# Mutating a nanobody against a carboxymuconolactone decarboxylase-like protein

The target was a carboxymuconolactone decarboxylase-like domain-containing protein from Pseudomonadota, possibly just one domain of the full protein.

Target sequence: MKKDESYERGRAMRFDMFGEPGVASLDHADDFSEPLQDLVTRLCFGDVWSRPGLDRKTRSMLTIAILVGQSRPDQLRNHINGALANGVTKEEIREILLHATLYVGLPAGTDSWRHAREALQAADAY

The binder was a 113-residue nanobody (VHH), numbered sequentially here rather than by an antibody scheme.

Starting sequence: DVQLVESGGGLVQPGGSLRLSCAASESVSLIFSVAWYRQGPGEQRELVAVILSDGRANYADSVKGRFTISRDNAKNMVYLLMSNLRPEDTAVYYCNRIAGKPWGQGTQVTVSS

Here is the predicted structure of the unmutated complex.
Amino acid sequence: MKKDESYERGRAMRFDMFGEPGVASLDHADDFSEPLQDLVTRLCFGDVWSRPGLDRKTRSMLTIAILVGQSRPDQLRNHINGALANGVTKEEIREILLHATLYVGLPAGTDSWRHAREALQAADAY
Amino acid sequence: DVQLVESGGGLVQPGGSLRLSCAASESVSLIFSVAWYRQGPGEQRELVAVILSDGRANYADSVKGRFTISRDNAKNMVYLLMSNLRPEDTAVYYCNRIAGKPWGQGTQVTVSS
């Protein structure tokens, strides 16, 4: 894996948003997982998330809405924590869930409220 | 994970002010978002304020307008300035990153007439 400026930005952002668990997969990558960790660290966080066209707070709001629609609870819980670290408030998360529920449908939408509550409780932010 | 250490608590009269400090327990740069939490007697821990890595801040409604979170990157410190303190602000105050473990010992703030 190339440890360039994109790598350094990406790793720092993963740690800021997700803490040590957020970089554990990167730091302990084996030959099989290394290409995925390169993509996530350098391209996703180092390059796209770091672009000035949308700030990190806005990117977190978009990411939460997408994950609600895909019904990905583990990723949603992680990105609720990342969103708090990027300046999204609990009240704003509630507004995102309310809005997303209208467009993704009640089953997926309502499930996401339970998952978000669990993540907020685990972060002592509910 | 990074251990953060709280200080600056004490006994203060209602309406008074107090400044809490948050430092890494070793030579670790505080370049990430830091939150102040508090836990009152018999209560769950609650998020009070967050300061982002870029210096922007947000606050719980219960403290908005009275508390100010700030960071001094040159001193590697985060502060919580508490003004116009009320008895309900009595708590052990903690600093940590979001969802961080472990917790420090905290610093006791007591607001009493």
């Amino acid at each position: 894996m190339k440890k360039d400026e994109s790598y350094e930005r990406g790793r720092a952002m993963r740690f800021d948003m997700f803490g040590e668990p957020g970089v554990a997969s990167l730091d302990h990558a084996d030959d099989f997982s290394e290409p995925l960790q390169d993509l996530v660290t350098r391209l996703c966080f180092g390059d796209v998330w770091s672009r000035p066209g949308l700030d990190r707070k806005t990117r977190s709001m978009l990411t939460i809405a997408i994950l609600v629609g895909q019904s990905r609870p583990d990723q949603l819980r992680n990105h609720i924590n990342g969103a708090l670290a990027n300046g999204v408030t609990k009240e704003e998360i509630r507004e995102i869930l309310l809005h997303a529920t209208l467009y993704v449908g009640l089953p997926a939408g309502t499930d996401s409220w339970r998952h978000a509550r669990e993540a907020l409780q685990a972060a002592d932010a509910y | 994970d990074v251990q953060l250490v709280e200080s600056g608590g004490g006994l203060v009269q209602p309406g008074g002010s107090l400044r809490l400090s948050c430092a890494a327990s070793e030579s670790v740069s505080l370049i990430f978002s830091v939150a102040w939490y508090r836990q009152g007697p018999g209560e769950q821990r609650e998020l009070v304020a967050v300061i982002l890595s870029d210096g922007r801040a947000n606050y719980a409604d219960s403290v908005k307008g009275r508390f100010t979170i700030s960071r001094d990157n040159a001193k590697n410190m985060v502060y919580l300035l508490m003004s116009n303190l009320r008895p309900e602000d009595t708590a052990v105050y903690y600093c940590n990153r979001i969802a961080g473990k472990p917790w420090g010992q905290g610093t006791q703030v007591t607001v009493s007439s």

The site combined three largely helical stretches of the target: F15 to P21, N81 to G87, and A122 to A125. It offered exposed backbone, small nonpolar side chains and several acidic ones, with target R56 alongside.

All structures and outcomes below were computed, with no binding measurements behind them. Each design was built from and compared with the best so far, called the reference.

## 1. I98T

The first mutation was I to T at position 98, in CDR3, where the isoleucine rested against target N81, L84 and A85. It was predicted to be highly damaging, and the starting design remained the reference.

The complex could no longer be modelled reliably. Threonine keeps isoleucine's beta branch but is shorter and polar, so it probably covered this mostly nonpolar patch poorly.

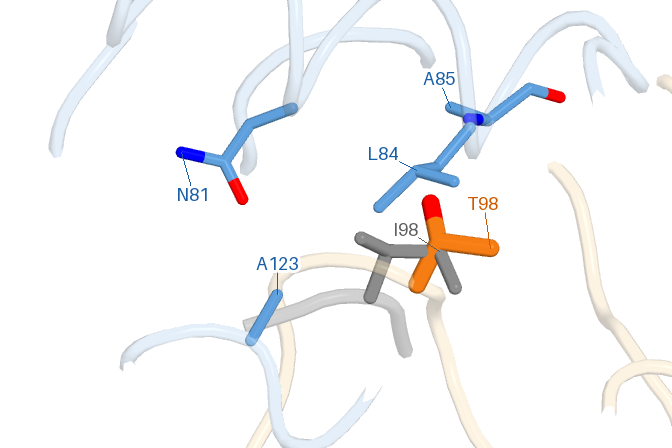
I98T beside target N81, L84, A85 and A123, with the old side chain gray, the new one orange and target residues blue. The close-ups each come from a single predicted structure, whose polar contacts are dashed; the text counts only contacts that most of the models share.

## 2. R97G

Next door in CDR3, R97 lay against target G19. Changing R to G at position 97 ranked far worse and was dropped.

No dependable binding mode emerged. Glycine removes the side chain and loosens the backbone, and either could have unsettled the loop.

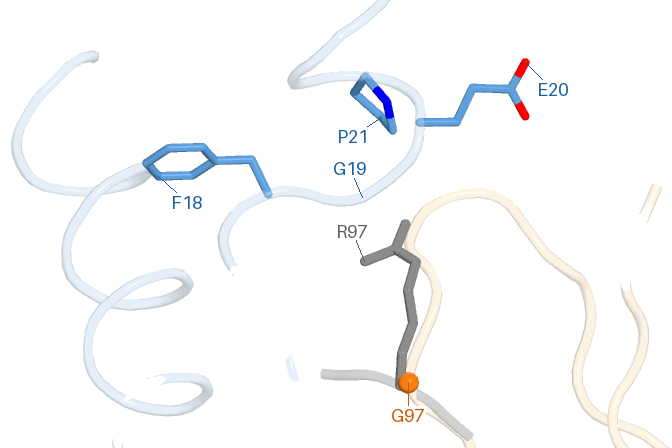
R97G laid onto the earlier design's pose, with target F18, G19, E20 and P21.

## 3. K101G

This design changed K to G at position 101, a CDR3 residue that only grazed target A122 and D124. The calculation strongly disfavored it, so the lysine stayed.

The nanobody's placement became uncertain, which such light contact hardly explains. Losing a positive charge near target D124, or making CDR3 more flexible, may have been responsible.

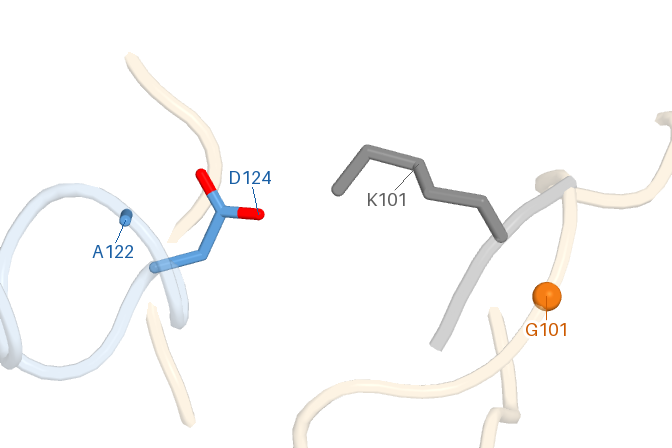
K101G laid onto the earlier design's pose, with target A122 and D124.

## 4. L52Q

In CDR2, L52 sat against target N86 and G87. The mutation L to Q at position 52 was predicted to be advantageous, and this design became the reference.

The glutamine hydrogen-bonded to target R56 and the backbone of N86. Elsewhere, binder S33 gained hydrogen bonds to the target D16 backbone and binder I31 met target F15, while binder R97 left G19. A neutral amide can both donate and accept hydrogen bonds, which probably suited this polar edge better than leucine did.

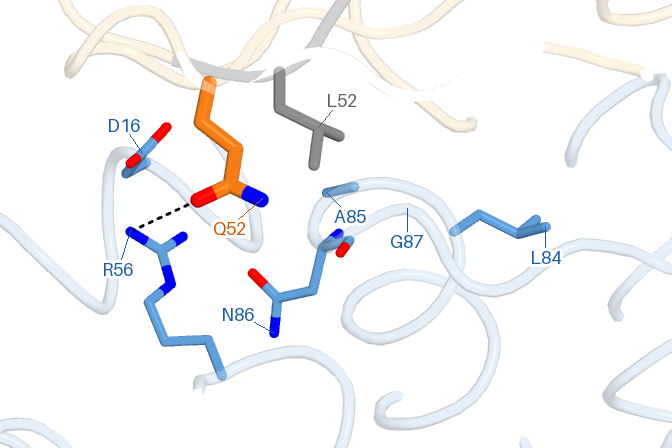
L52Q with target D16, R56, L84, A85, N86 and G87.

## 5. Q52K

The same residue then went from Q to K at position 52, replacing the amide that bonded to target R56 and N86. This ranked worse, and glutamine was retained.

The nanobody bound in a different modelled pose, with the lysine forming a salt bridge to target D16, hydrogen-bonding to its backbone and touching A85. Lysine cannot accept a hydrogen bond from arginine and shares its charge, which may have driven the rearrangement. A new salt bridge did not guarantee a better design.

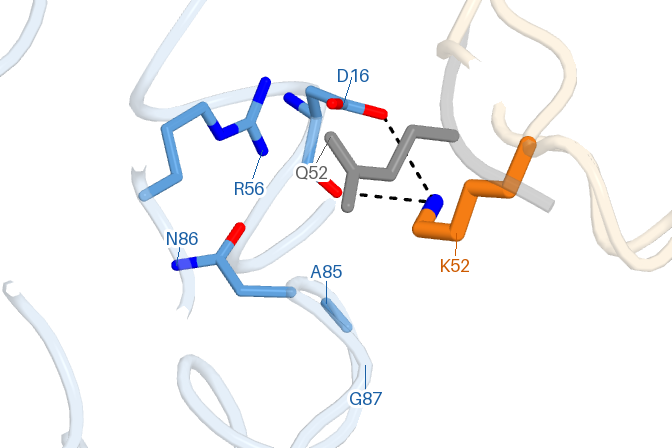
Q52K with target D16, R56, A85, N86 and G87.

## 6. S33T

S33, in CDR1, hydrogen-bonded to the side chain and backbone of target D16, and both touched A85 and bonded to its backbone. The calculation favored S to T at position 33, so the reference now carried Q52 and T33.

Threonine preserved the D16 bonds and the packing on A85, though not the bond to the A85 backbone. Binder I31 also lost target F15, and binder V50 lost A85. These contacts did not explain the gain, although the change did keep a small, hydroxyl-bearing side chain.

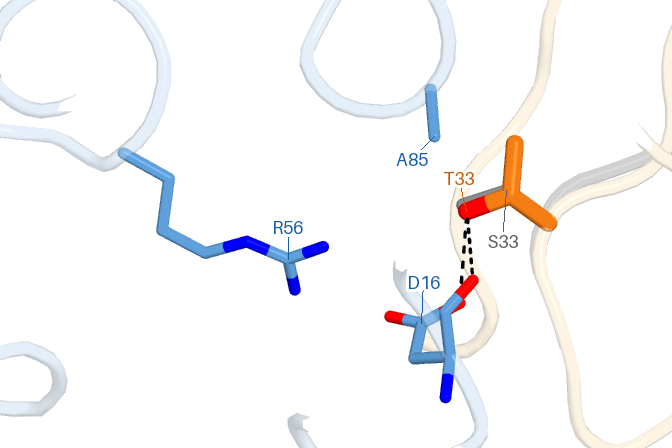
S33T with target D16, R56 and A85.

## 7. R97F

In this reference, binder R97 leaned on target P21. The design with R to F at position 97 ranked much worse and was discarded.

It gave no trustworthy complex. Aromatic rings often stack well on proline, but a rigid, uncharged ring apparently could not do the job of arginine here.

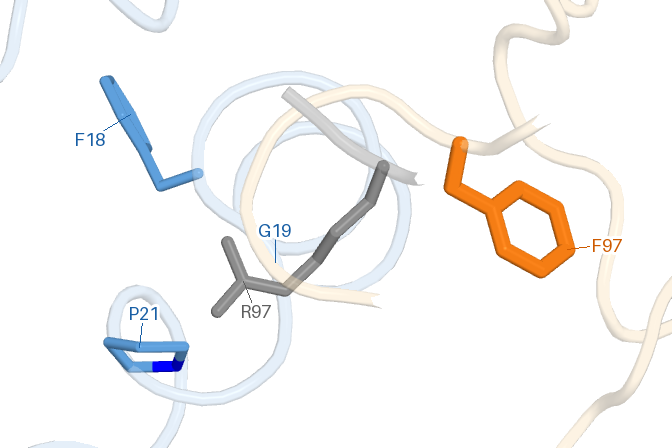
R97F with target F18, G19 and P21.

## 8. R97Y

Another substitution for the arginine against target P21 was R to Y at position 97. It was predicted to be severely damaging, leaving the reference unchanged.

Again the binding mode was unresolved. Adding a hydroxyl to the ring did not help, suggesting that an ability to hydrogen-bond was not enough.

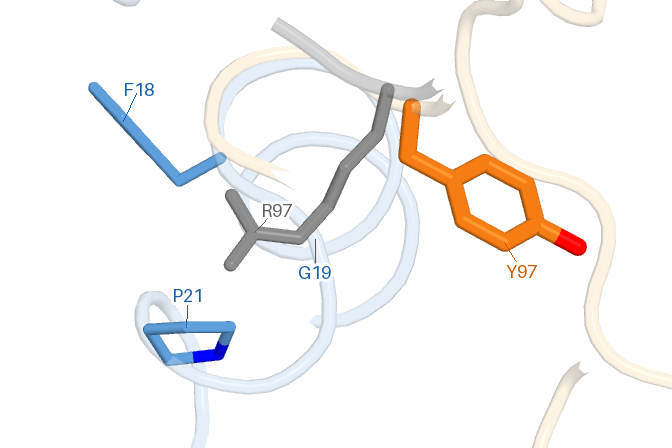
R97Y laid onto the earlier design's pose, with target F18, G19 and P21.

## 9. T33F

Here the mutation was T to F at position 33, the residue bonded to target D16 and packed against A85. The calculation disfavored it heavily, and threonine stayed.

The nanobody had no reliable placement. Phenylalanine lacks the hydroxyl and was probably too bulky for a spot where the two backbones came close enough to bond.

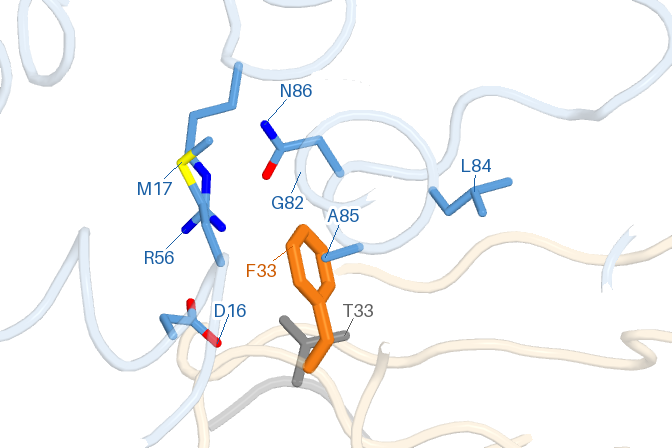
T33F laid onto the earlier design's pose, with target D16, M17, R56, G82, L84, A85 and N86.

## 10. R97K

Changing R to K at position 97 put a different basic side chain in place of the one touching target P21. It ranked far worse and was not kept.

The lysine made no persistent contact with the target, so positive charge alone was insufficient. Arginine's longer reach or flat guanidinium group may have mattered, either against the target or in supporting CDR3.

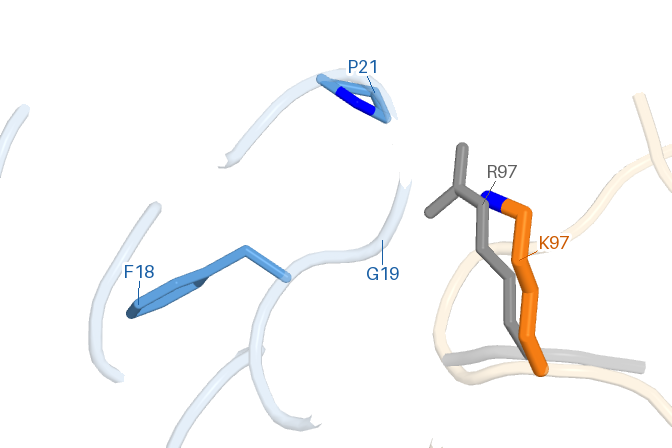
R97K with target F18, G19 and P21.

## 11. T33P

This design changed T to P at position 33, where threonine engaged target D16 through both side chain and backbone and touched A85. The mutation was predicted to be very damaging and was rejected.

Proline still touched D16 and A85, but the position's hydrogen bonds were gone. Binder S53 also lost its backbone bond to D16, and binder R97 its contact with P21. Proline has neither a hydroxyl nor a backbone NH, so the result suggested that filling the space could not replace the hydrogen bonding.

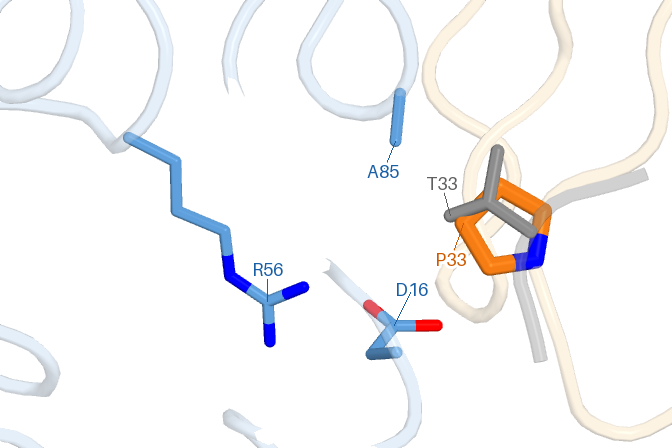
T33P with target D16, R56 and A85.

## 12. V50Y

V50, in CDR2, only brushed target L84, A85 and G87. With V to Y at position 50, the design ranked far below the reference, so valine remained.

No convincing complex was obtained. Light contact can look like spare room, but there was probably too little for a tyrosine ring.

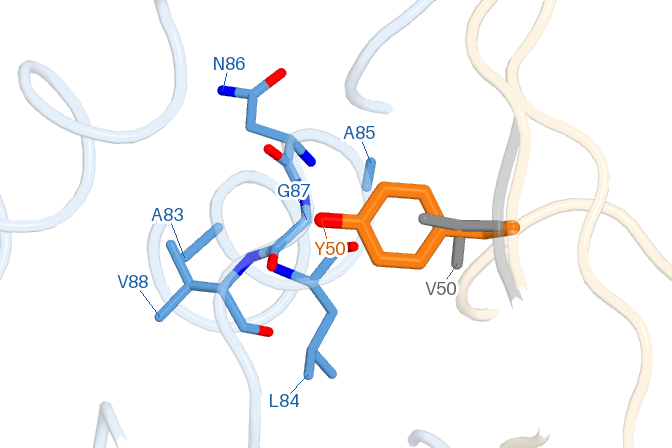
V50Y laid onto the earlier design's pose, with target A83, L84, A85, N86, G87 and V88.

## 13. R56T

The binder had its own R56, in CDR2, which formed a salt bridge with target D55 at the start but had no lasting target contact in this reference. R to T at position 56 ranked better and joined Q52 and T33 in the new reference.

The threonine made no lasting contact either, so direct interactions did not explain the improvement. Removing a positive charge from the vicinity of target R56 was one possible reason.

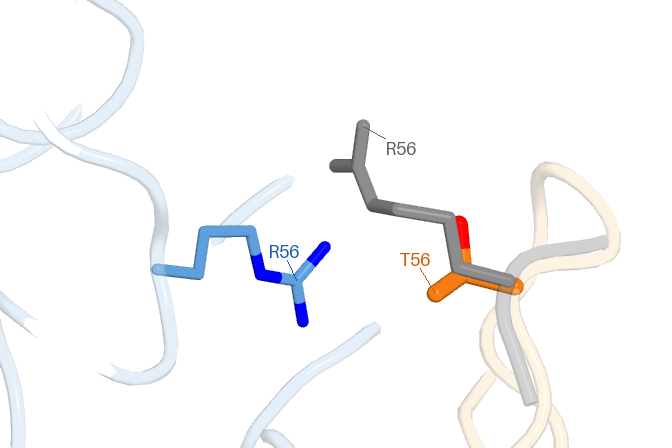
Binder mutation R56T with the target's R56.

## 14. T33M

On the updated reference, T33 still bonded to target D16 and rested on A85. T to M at position 33 was strongly disfavored by the calculation and was set aside.

The docking became unreliable. Methionine is more flexible than phenylalanine, but it too is larger than threonine and lacks a hydroxyl, which probably made it a similarly poor fit.

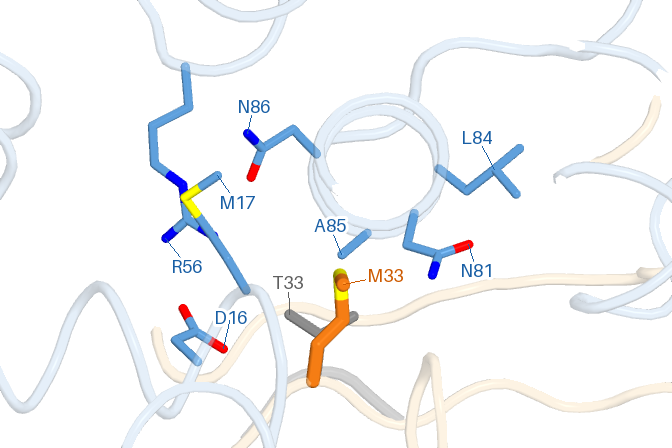
T33M laid onto the earlier design's pose, with target D16, M17, R56, N81, L84, A85 and N86.

## 15. R97Y

R to Y at position 97 came up again, now alongside binder T56, with the arginine still against target P21. It ranked much worse, and arginine was kept.

As before, the model could not place the nanobody with confidence. The change in CDR2 had evidently not eased the requirement in CDR3.

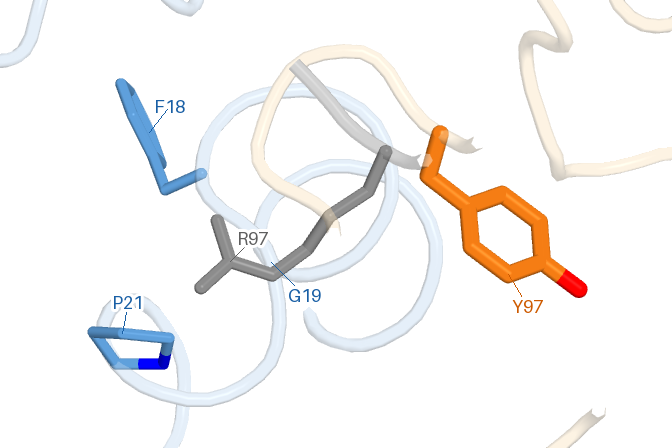
R97Y with target F18, G19 and P21.

## 16. I98L

The mutation I to L at position 98 swapped the residue covering target N81, L84 and A85 for its isomer. It was predicted to be damaging, though less so than threonine had been, and isoleucine stayed.

Leucine held on to L84 and A85 but missed N81. Nonpolar bulk seemed to preserve much of the interaction, while isoleucine's branching probably matched the surface more closely.

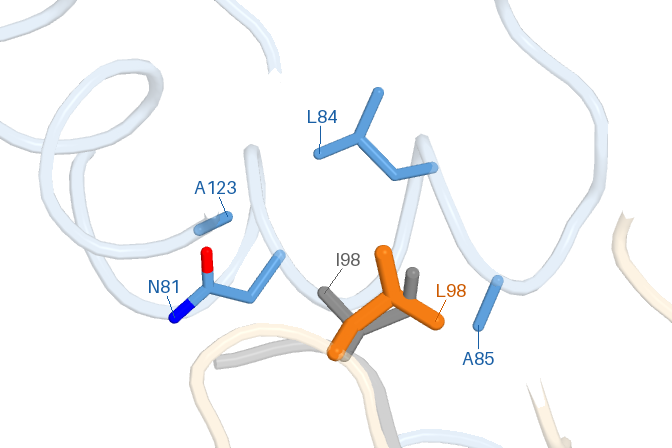
I98L with target N81, L84, A85 and A123.

## 17. T33S

Changing T to S at position 33 restored the original residue at the contact with target D16 and A85. This was predicted to be tolerated, ranking about the same, and the reference kept threonine.

Serine maintained the D16 bonds and regained the bond to the A85 backbone. Binder V50 recovered its contact with A85, and binder Q52 its bond to the N86 backbone. Binder L47 lost target A125, and binder D1 was no longer near the like-charged target E20. Threonine's earlier edge may therefore have depended on the background, and the small hydroxyl-bearing side chain looked like the essential feature.

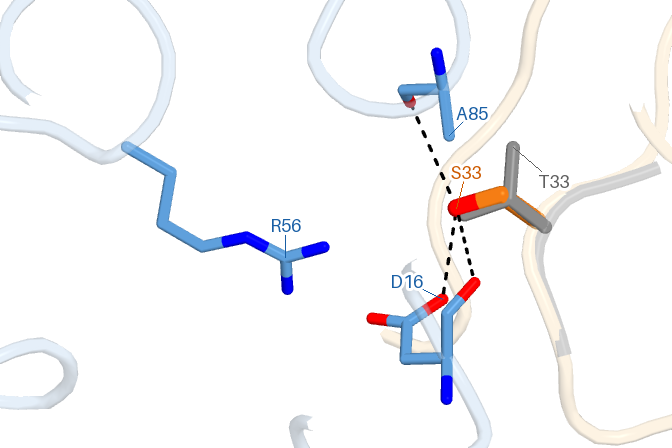
T33S with target D16, R56 and A85.

## The best design and what the target wanted

Design 13 was the best overall, carrying S33T, L52Q and R56T. It ranked far better than the start, with a confidently predicted interface.

Final sequence: DVQLVESGGGLVQPGGSLRLSCAASESVSLIFTVAWYRQGPGEQRELVAVIQSDGTANYADSVKGRFTISRDNAKNMVYLLMSNLRPEDTAVYYCNRIAGKPWGQGTQVTVSS

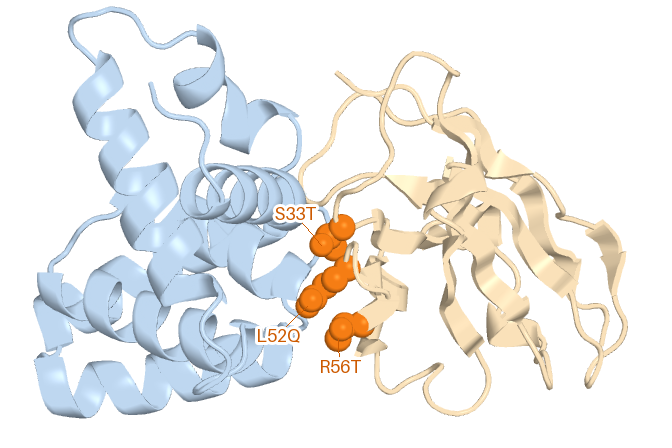
The whole final complex, with the target pale blue, the binder pale orange and the side chains that differ from the start as orange spheres.

Around target D16, the predictions favored threonine or serine at binder position 33, with its backbone free to hydrogen-bond. Binder S53 also bonded to D16, and binder F32 covered target F15, D16 and G19, though neither was varied. At binder position 52, neutral glutamine facing target R56 was preferred to leucine or lysine, and at binder position 56, threonine was preferred to arginine.

In CDR3, the predictions favored R97 against target P21, I98 across target N81, L84 and A85, and K101, which formed a salt bridge with target D124 in the final model. Binder A99 and framework residues Y37, R45, L47 and W103 met target A123 to A125, but their importance went untested.

The changes to avoid, according to the predictions, were large side chains or proline at binder position 33, tyrosine at 50, lysine at 52, threonine or leucine at 98, glycine at 101, and every tested replacement for R97, even lysine.